# Minibinder swaps against an Erysipelotrichaceae post-transcriptional regulator

The target is a post-transcriptional regulator from Erysipelotrichaceae, or possibly one domain of it. Its site is largely helical, with hydrophobic side chains bordered by polar and charged ones. All structures and binding outcomes here came from computational prediction, not from experiment.

Target sequence: MNQENIVNDKDVRLALTLKTSQLKREQIKNLTYQQVVKTMKEFVWKQKTVRHVHDAINDIMSLQAATVVAYLSYCAIEKGSSMGLDKIEGVMRGDLDE

Starting binder, 79 residues: SEENMSKEELAKEIVKYLPGDVVGELVEIVKKFLGTKLSKQALISILKMARTIEDPEEKKALLQILQRQGIAVHEREAQ

Predicted complex (target, then binder):
């Protein structure tokens, strides 16, 4: 039940790509694929066994922007740096530091 | 309103936003979704996603997921 194996599935990768694109269009302009993958593996699936592709797809399709923002905010606080807050705001607004 | 829809009704709505030249195949995909373990909540989310996709390549990618999950559900491809 290794989350690394489930994210290698072709359909799971497509679902992650589509969800990233959807969240970028709607709420989080600079969201990356890796940030969505990490949200699933390190937050959504941390306490949850995901054995089947359909379970992973169910979770990915149900992912909310608020959940991604919560994970990214947690990561910024964990690093103990106010710098992380600037990156989160930039991702949400679509602006990146030069 | 989507919460009141059956899985069959949700599948029929989803196919309206996917490539129209494959409608016959989409009916077969809908039938497979009736036997699928994708949840009603996932289908509602897929419908909302299908409504917002404008890029044809993304629509094709969503169709591919639907096709494979319908096939995979029967046996989970037994490896």
């Amino acid at each position: 039940m290794n989350q690394e194996n489930i994210v290698n599935d072709k359909d799971v990768r497509l679902a992650l790509t589509l969800k990233t694109s959807q969240l970028k269009r709607e709420q989080i302009k600079n969201l990356t694929y890796q940030q969505v993958v990490k949200t699933m593996k390190e937050f959504v699936w941390k306490q949850k066994t995901v054995r089947h592709v359909h379970d992973a797809i169910n979770d990915i399709m149900s992912l909310q922007a608020a959940t991604v923002v919560a994970y990214l905010s947690y990561c910024a606080i964990e690093k103990g740096s106010s710098m992380g807050l600037d990156k989160i705001e930039g991702v949400m607004r679509g602006d990146l530091d030069e | 309103s989507e919460e009141n829809m059956s899985k069959e009704e949700l599948a029929k709505e989803i196919v309206k936003y996917l490539p129209g030249d494959v409608v016959g195949e989409l009916v077969e995909i809908v039938k497979k979704f009736l036997g699928t373990k994708l949840s009603k909540q996932a289908l509602i989310s897929i419908l909302k996603m299908a409504r917002t996709i404008e890029d044809p390549e993304e629509k094709k990618a969503l169709l591919q997921i639907l096709q494979r999950q319908g096939i995979a559900v029967h046996e989970r491809e037994a490896q």

The starting binder leaned on helices 3 and 4, setting I46, M49, L62 and I65 against a patch formed by target L14, A15, L18, I57 and M61. Each mutant was built on and compared with the parent, meaning the best design so far. Swaps always refer to the binder.

## 1. S39N

Introducing S39N gave a large decline in predicted binding. Binder S39, in the loop before helix 3, made a backbone hydrogen bond to target N58. The larger asparagine kept that bond, so the contacts did not explain the loss.

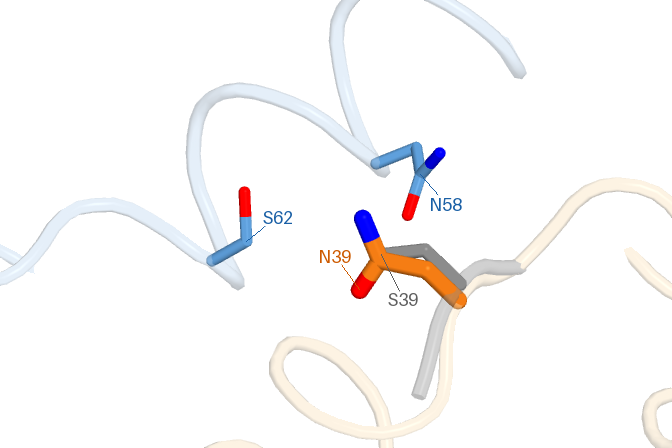
S39N near target N58 and S62, with the old side chain gray, the new one orange and target residues blue. In every panel, a dashed line is a polar contact in that particular model; only those that persist from model to model count as bonds in the text.

## 2. T52Q+E58L

Basically, T52Q+E58L pushed predicted binding sharply downward. Binder T52 (helix 3) had hydrogen-bonded to target R25, while E58 (helix 4) had touched L18, hydrogen-bonded to S21 and formed a salt bridge with R25. The mutant could not be placed reliably. Leucine can make neither polar interaction, but the two swaps' effects were inseparable.

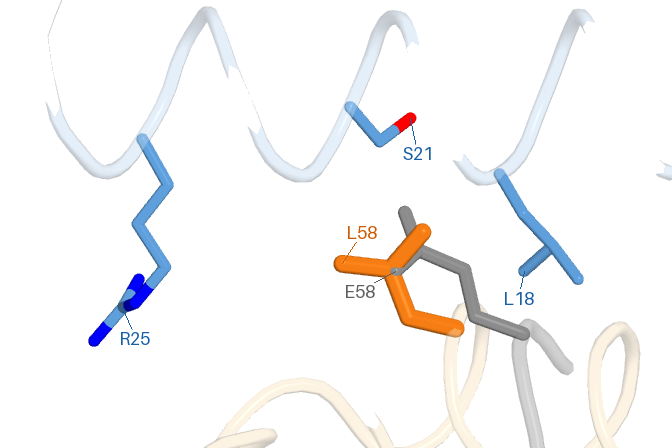
E58L with target L18, S21 and R25.

## 3. S39N+Q41K

The S39N+Q41K mutant was expected to bind far less avidly than the parent. Binder N39 kept the backbone bond to target N58 and rested against it, while K41 (helix 3) reached S62, where glutamine had made no lasting contact. The binder's T52 bond to target R25 and A61 contact with L18 disappeared.

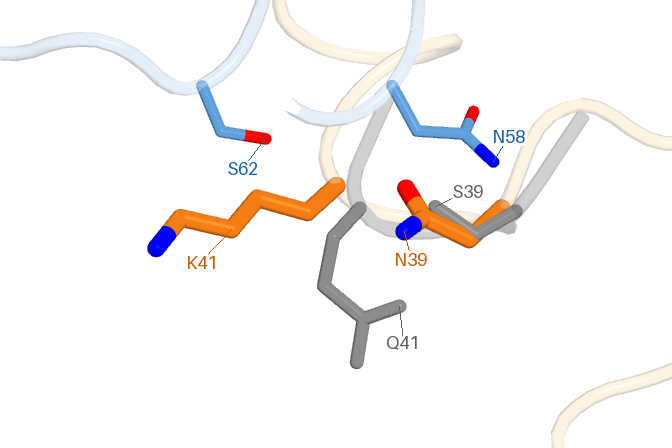
S39N+Q41K with target N58 and S62.

## 4. Q41K

Applied alone to the parent, Q41K strongly disfavored modelled binding. Lysine again reached target S62, and binder S45 and I65 gained contacts with K19 and D11. However, helix 4 lost its E58 bond to target S21 and its A61 contact with L18, which may have outweighed those gains.

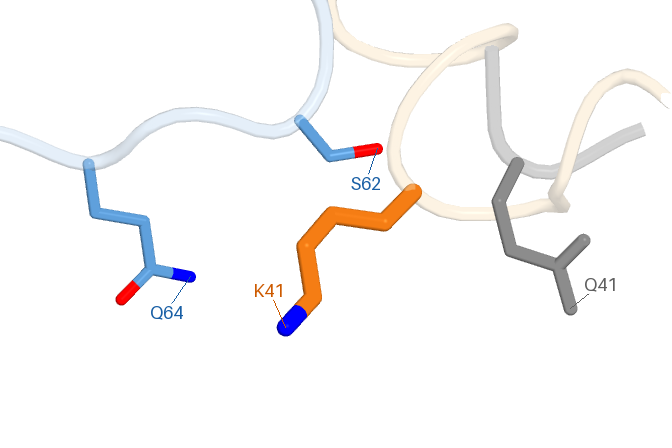
Q41K with target S62 and Q64.

## 5. I53E+R76Q

Introducing I53E+R76Q gave a steep decline in predicted binding. Binder I53, in a loop, had only grazed target R25, and R76 (helix 4) had no consistent partner. No dependable binding arrangement emerged, and those sparse contacts did not explain why.

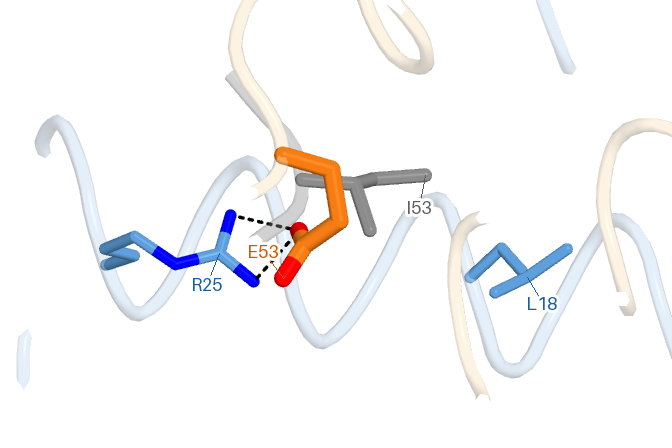
I53E with target L18 and R25.

## 6. L62G

L62G pushed predicted binding far downward. Binder L62 (helix 4) had packed against target L18, whereas glycine made no stable contact. The binder shifted: E58 and A61 left target L18, and E25, L26 and I29 moved onto L14 and L18. Glycine removes hydrophobic surface and destabilizes helices, and either could have contributed.

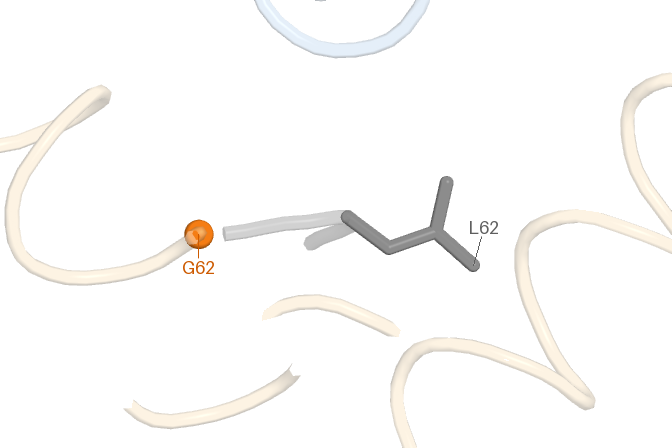
L62G, with no target residue near enough to draw.

## 7. A11I+Q41K

The A11I+Q41K mutant was expected to bind more avidly than the parent, and replaced it. Binder position 11 (helix 1) made no regular target contact with either side chain, while K41 lay against target S62 and Q64. Binder S39 gained a side-chain bond to N58, S45 bonded to K19 and A42 met M61, although K37 lost its backbone bond to N58.

Because Q41K alone had fared badly, the bulkier I11 may have helped indirectly, through the binder's own packing. A11I was never tried alone.

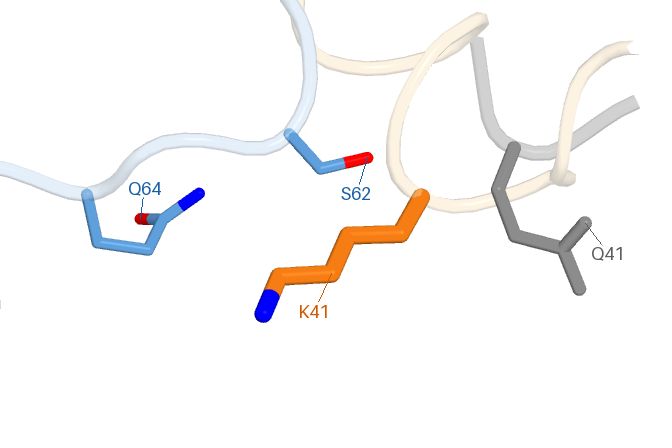
Q41K with target S62 and Q64.

## 8. T52W+I65R

Applied to the new parent, T52W+I65R disfavored modelled binding. Binder W52 traded a hydrogen bond to target R25 for packing against S21, Q22 and R25. I65 (helix 4) had nestled among target D11, L14, A15 and I57. As the binder shifted, R65 instead met T17, bonded to S21 and sat by the similarly positive K24. A charge probably suited isoleucine's mostly hydrophobic niche poorly, though neither swap was isolated.

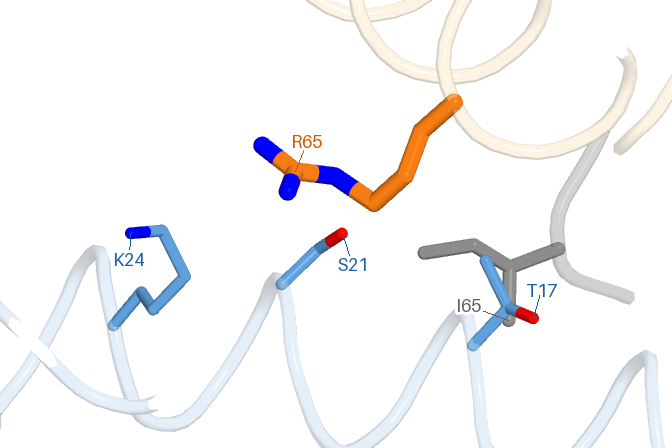
I65R with target T17, S21 and K24.

## 9. F33L+S39N

Introducing F33L+S39N gave a large drop in predicted binding. Neither phenylalanine nor leucine at binder position 33 (helix 2) held a target contact. N39 touched target N58 and kept the backbone bond, but lost the side-chain bonds that serine made to N58 and S62 in this parent. Binder A42 also left target M61.

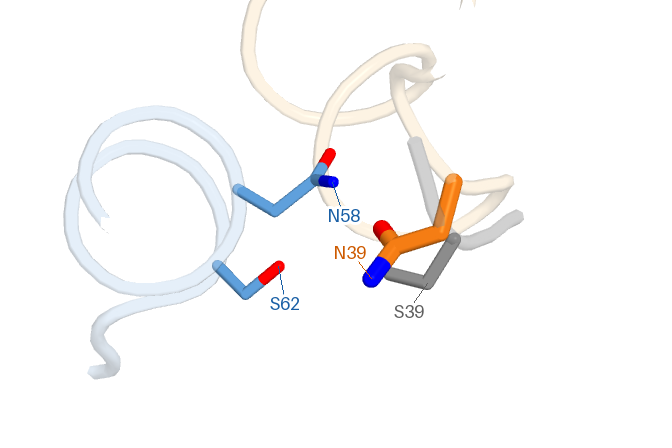
S39N with target N58 and S62.

## 10. K37E+E58D

K37E+E58D pushed predicted binding steeply downward. Binder position 37 (helix 2) stayed against target H54 despite its reversed charge. The shorter D58 still touched target L18 but no longer bonded to S21 or R25, and binder I65 and Q69 lost hold of D11. Either swap, or both, could have been responsible.

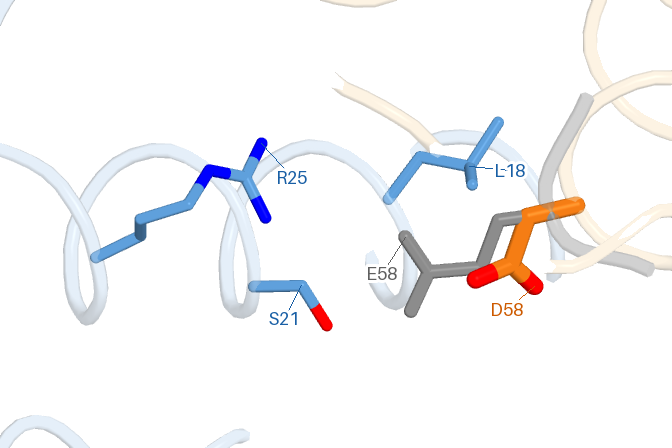
E58D with target L18, S21 and R25.

## 11. V73A

The V73A mutant was expected to bind much less avidly than the parent. Binder V73 (helix 4) had covered target H54, which alanine no longer reached. Binder Q69 moved from target D11 and V53 toward H54, suggesting that valine's bulk helped seat this end of the helix.

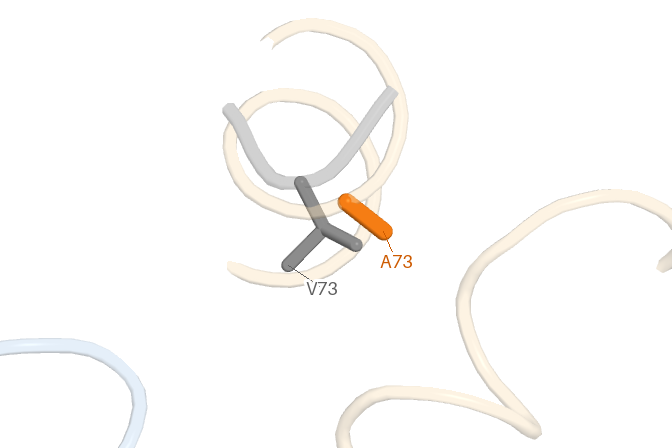
V73A, with no target residue near enough to draw.

## 12. S39N

Applied alone to this parent, S39N strongly disfavored modelled binding. The backbone bond to target N58 survived, but the side-chain bonds to N58 and S62 went, as did binder A42's contact with M61. Asparagine had also fared badly in the starting design, which lacked those side-chain bonds, so its size or effect on loop shape probably mattered too.

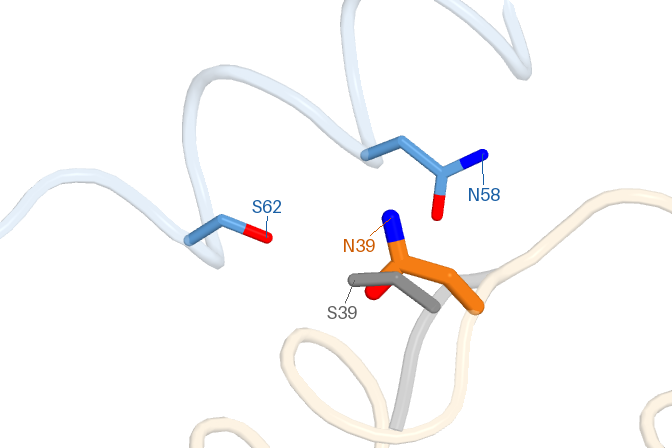
S39N with target N58 and S62.

## 13. S39N+V73A

Introducing S39N+V73A gave a severe decline in predicted binding. Binder N39 again lacked serine's bonds to target N58 and S62, and A73 let go of H54. Binder L38 moved from target N58 to H54 and I57, evidently without compensating.

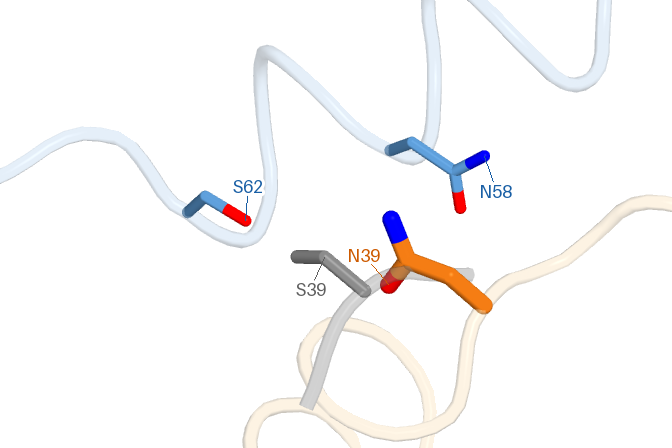
S39N with target N58 and S62.

## 14. V23T

V23T pushed predicted binding upward, and this mutant became the parent. Binder position 23 lay in a loop and had no persistent target contact before or after. Elsewhere, binder F33 met target H54 and S45 bonded to Q22, while K41 lost Q64, T52 lost R25 and E58 lost its bond to S21. Threonine resembles valine in shape but adds a hydroxyl, which may have adjusted the loop. The contacts left the cause unclear.

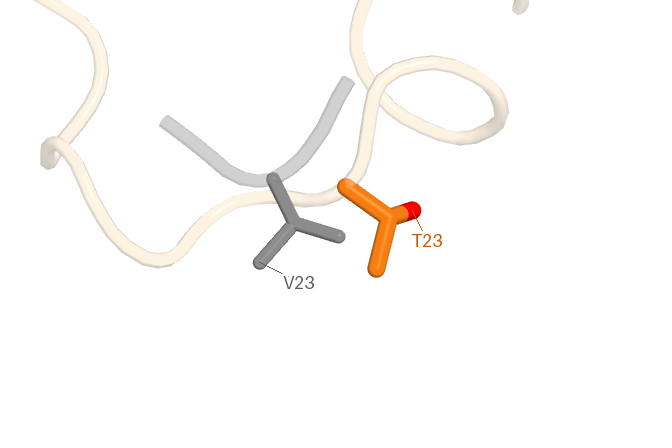
V23T, with no target residue near enough to draw.

## 15. K37Y+L38S

The K37Y+L38S mutant was expected to bind about as well as the parent, which was retained. Binder Y37 rested on target H54 as lysine had. In the adjoining loop, S38 only brushed target N58, where leucine had packed, and Q69 in helix 4 lost target V53. This edge seemed tolerant, unless the swaps offset each other.

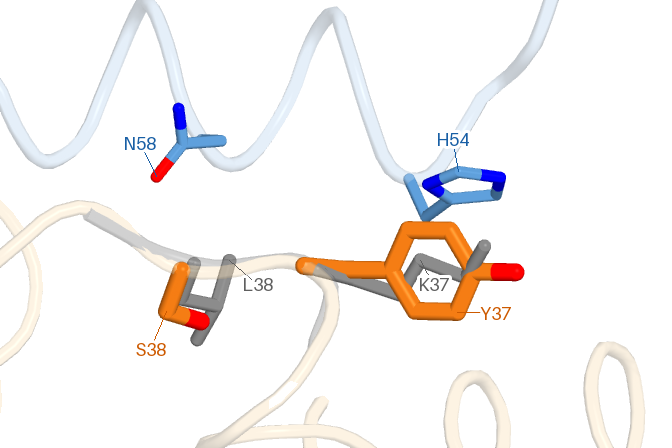
K37Y+L38S with target H54 and N58.

## 16. L38M

Applied to the parent, L38M was essentially neutral for modelled binding and was not kept. The flexible methionine preserved leucine's contact with target N58 and extended to I57, with no evident benefit.

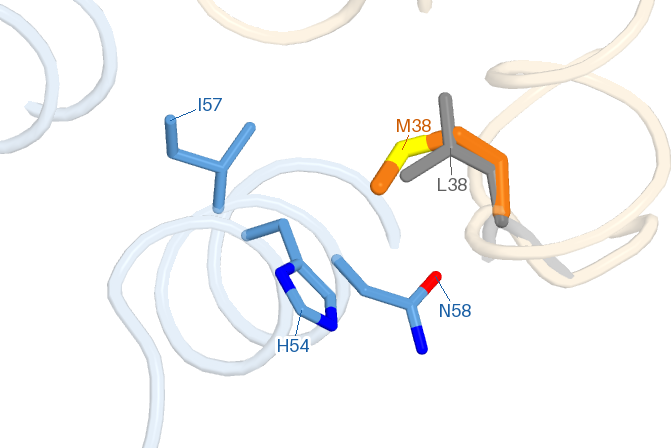
L38M with target H54, I57 and N58.

## 17. E58D

Introducing E58D gave no real shift in predicted binding, so the parent stayed. Aspartate kept the contact with target L18 but lost the salt bridge to R25, while binder T52 regained its bond to R25, perhaps compensating. This cast suspicion on K37E in mutant 10, although that mutant had a different parent.

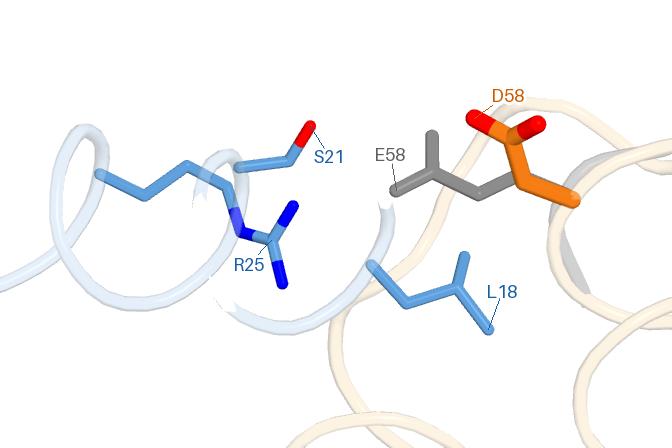
E58D with target L18, S21 and R25.

## 18. A42P+M49F

A42P+M49F pushed predicted binding far downward. Binder F49 (helix 3) retained methionine's contacts with target L18, K19, Q22 and M61. P42, in the same helix, lost alanine's contact with M61, and nearby S39 lost its bonds to N58 and S62. Proline lacks a backbone NH and may have distorted the helix's start, but phenylalanine's share remained unknown.

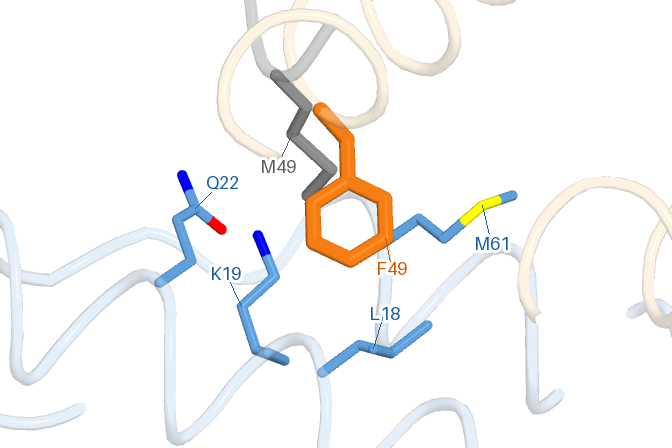
M49F with target L18, K19, Q22 and M61.

## The final design

The best design was mutant 14, carrying A11I+V23T+Q41K. It was predicted to bind far better than the starting design, with a confidently modelled interface.

Final sequence: SEENMSKEELIKEIVKYLPGDVTGELVEIVKKFLGTKLSKKALISILKMARTIEDPEEKKALLQILQRQGIAVHEREAQ

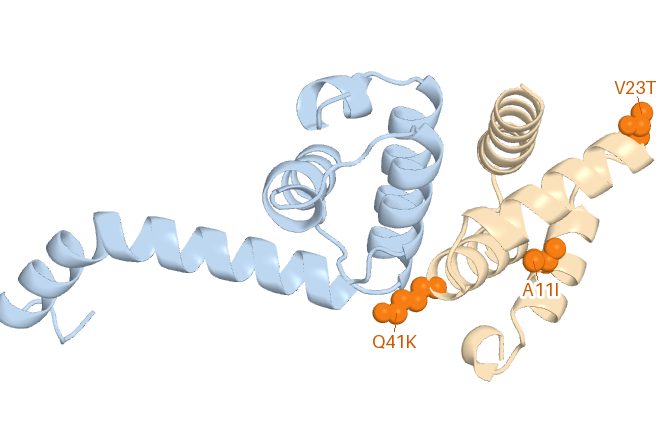
The final complex, with the target pale blue, the binder pale orange and the changed side chains as orange spheres.

## What this target wants

The predictions favored a hydrophobic center, with binder I46, M49, L62 and I65 covering target L14, A15, L18, I57 and M61, a small A42 beside M61, and V73 against H54. Around it they favored serines at binder 39 (to target N58 and S62) and 45 (to K19, Q22 and M61's backbone), with R68 and Q69 facing target D11. Binder 58 accepted either acidic side chain in the final parent, and position 38 had some latitude. Away from the interface, T23 helped, while I11 helped in combination with the interface residue K41.

The predictions argued against S39N, against shrinking L62 or V73, and against Q41K without A11I. Arginine at 65, proline at 42, leucine at 58 and glutamate at 37 or 53 were also suspect, though each was tried only alongside another swap.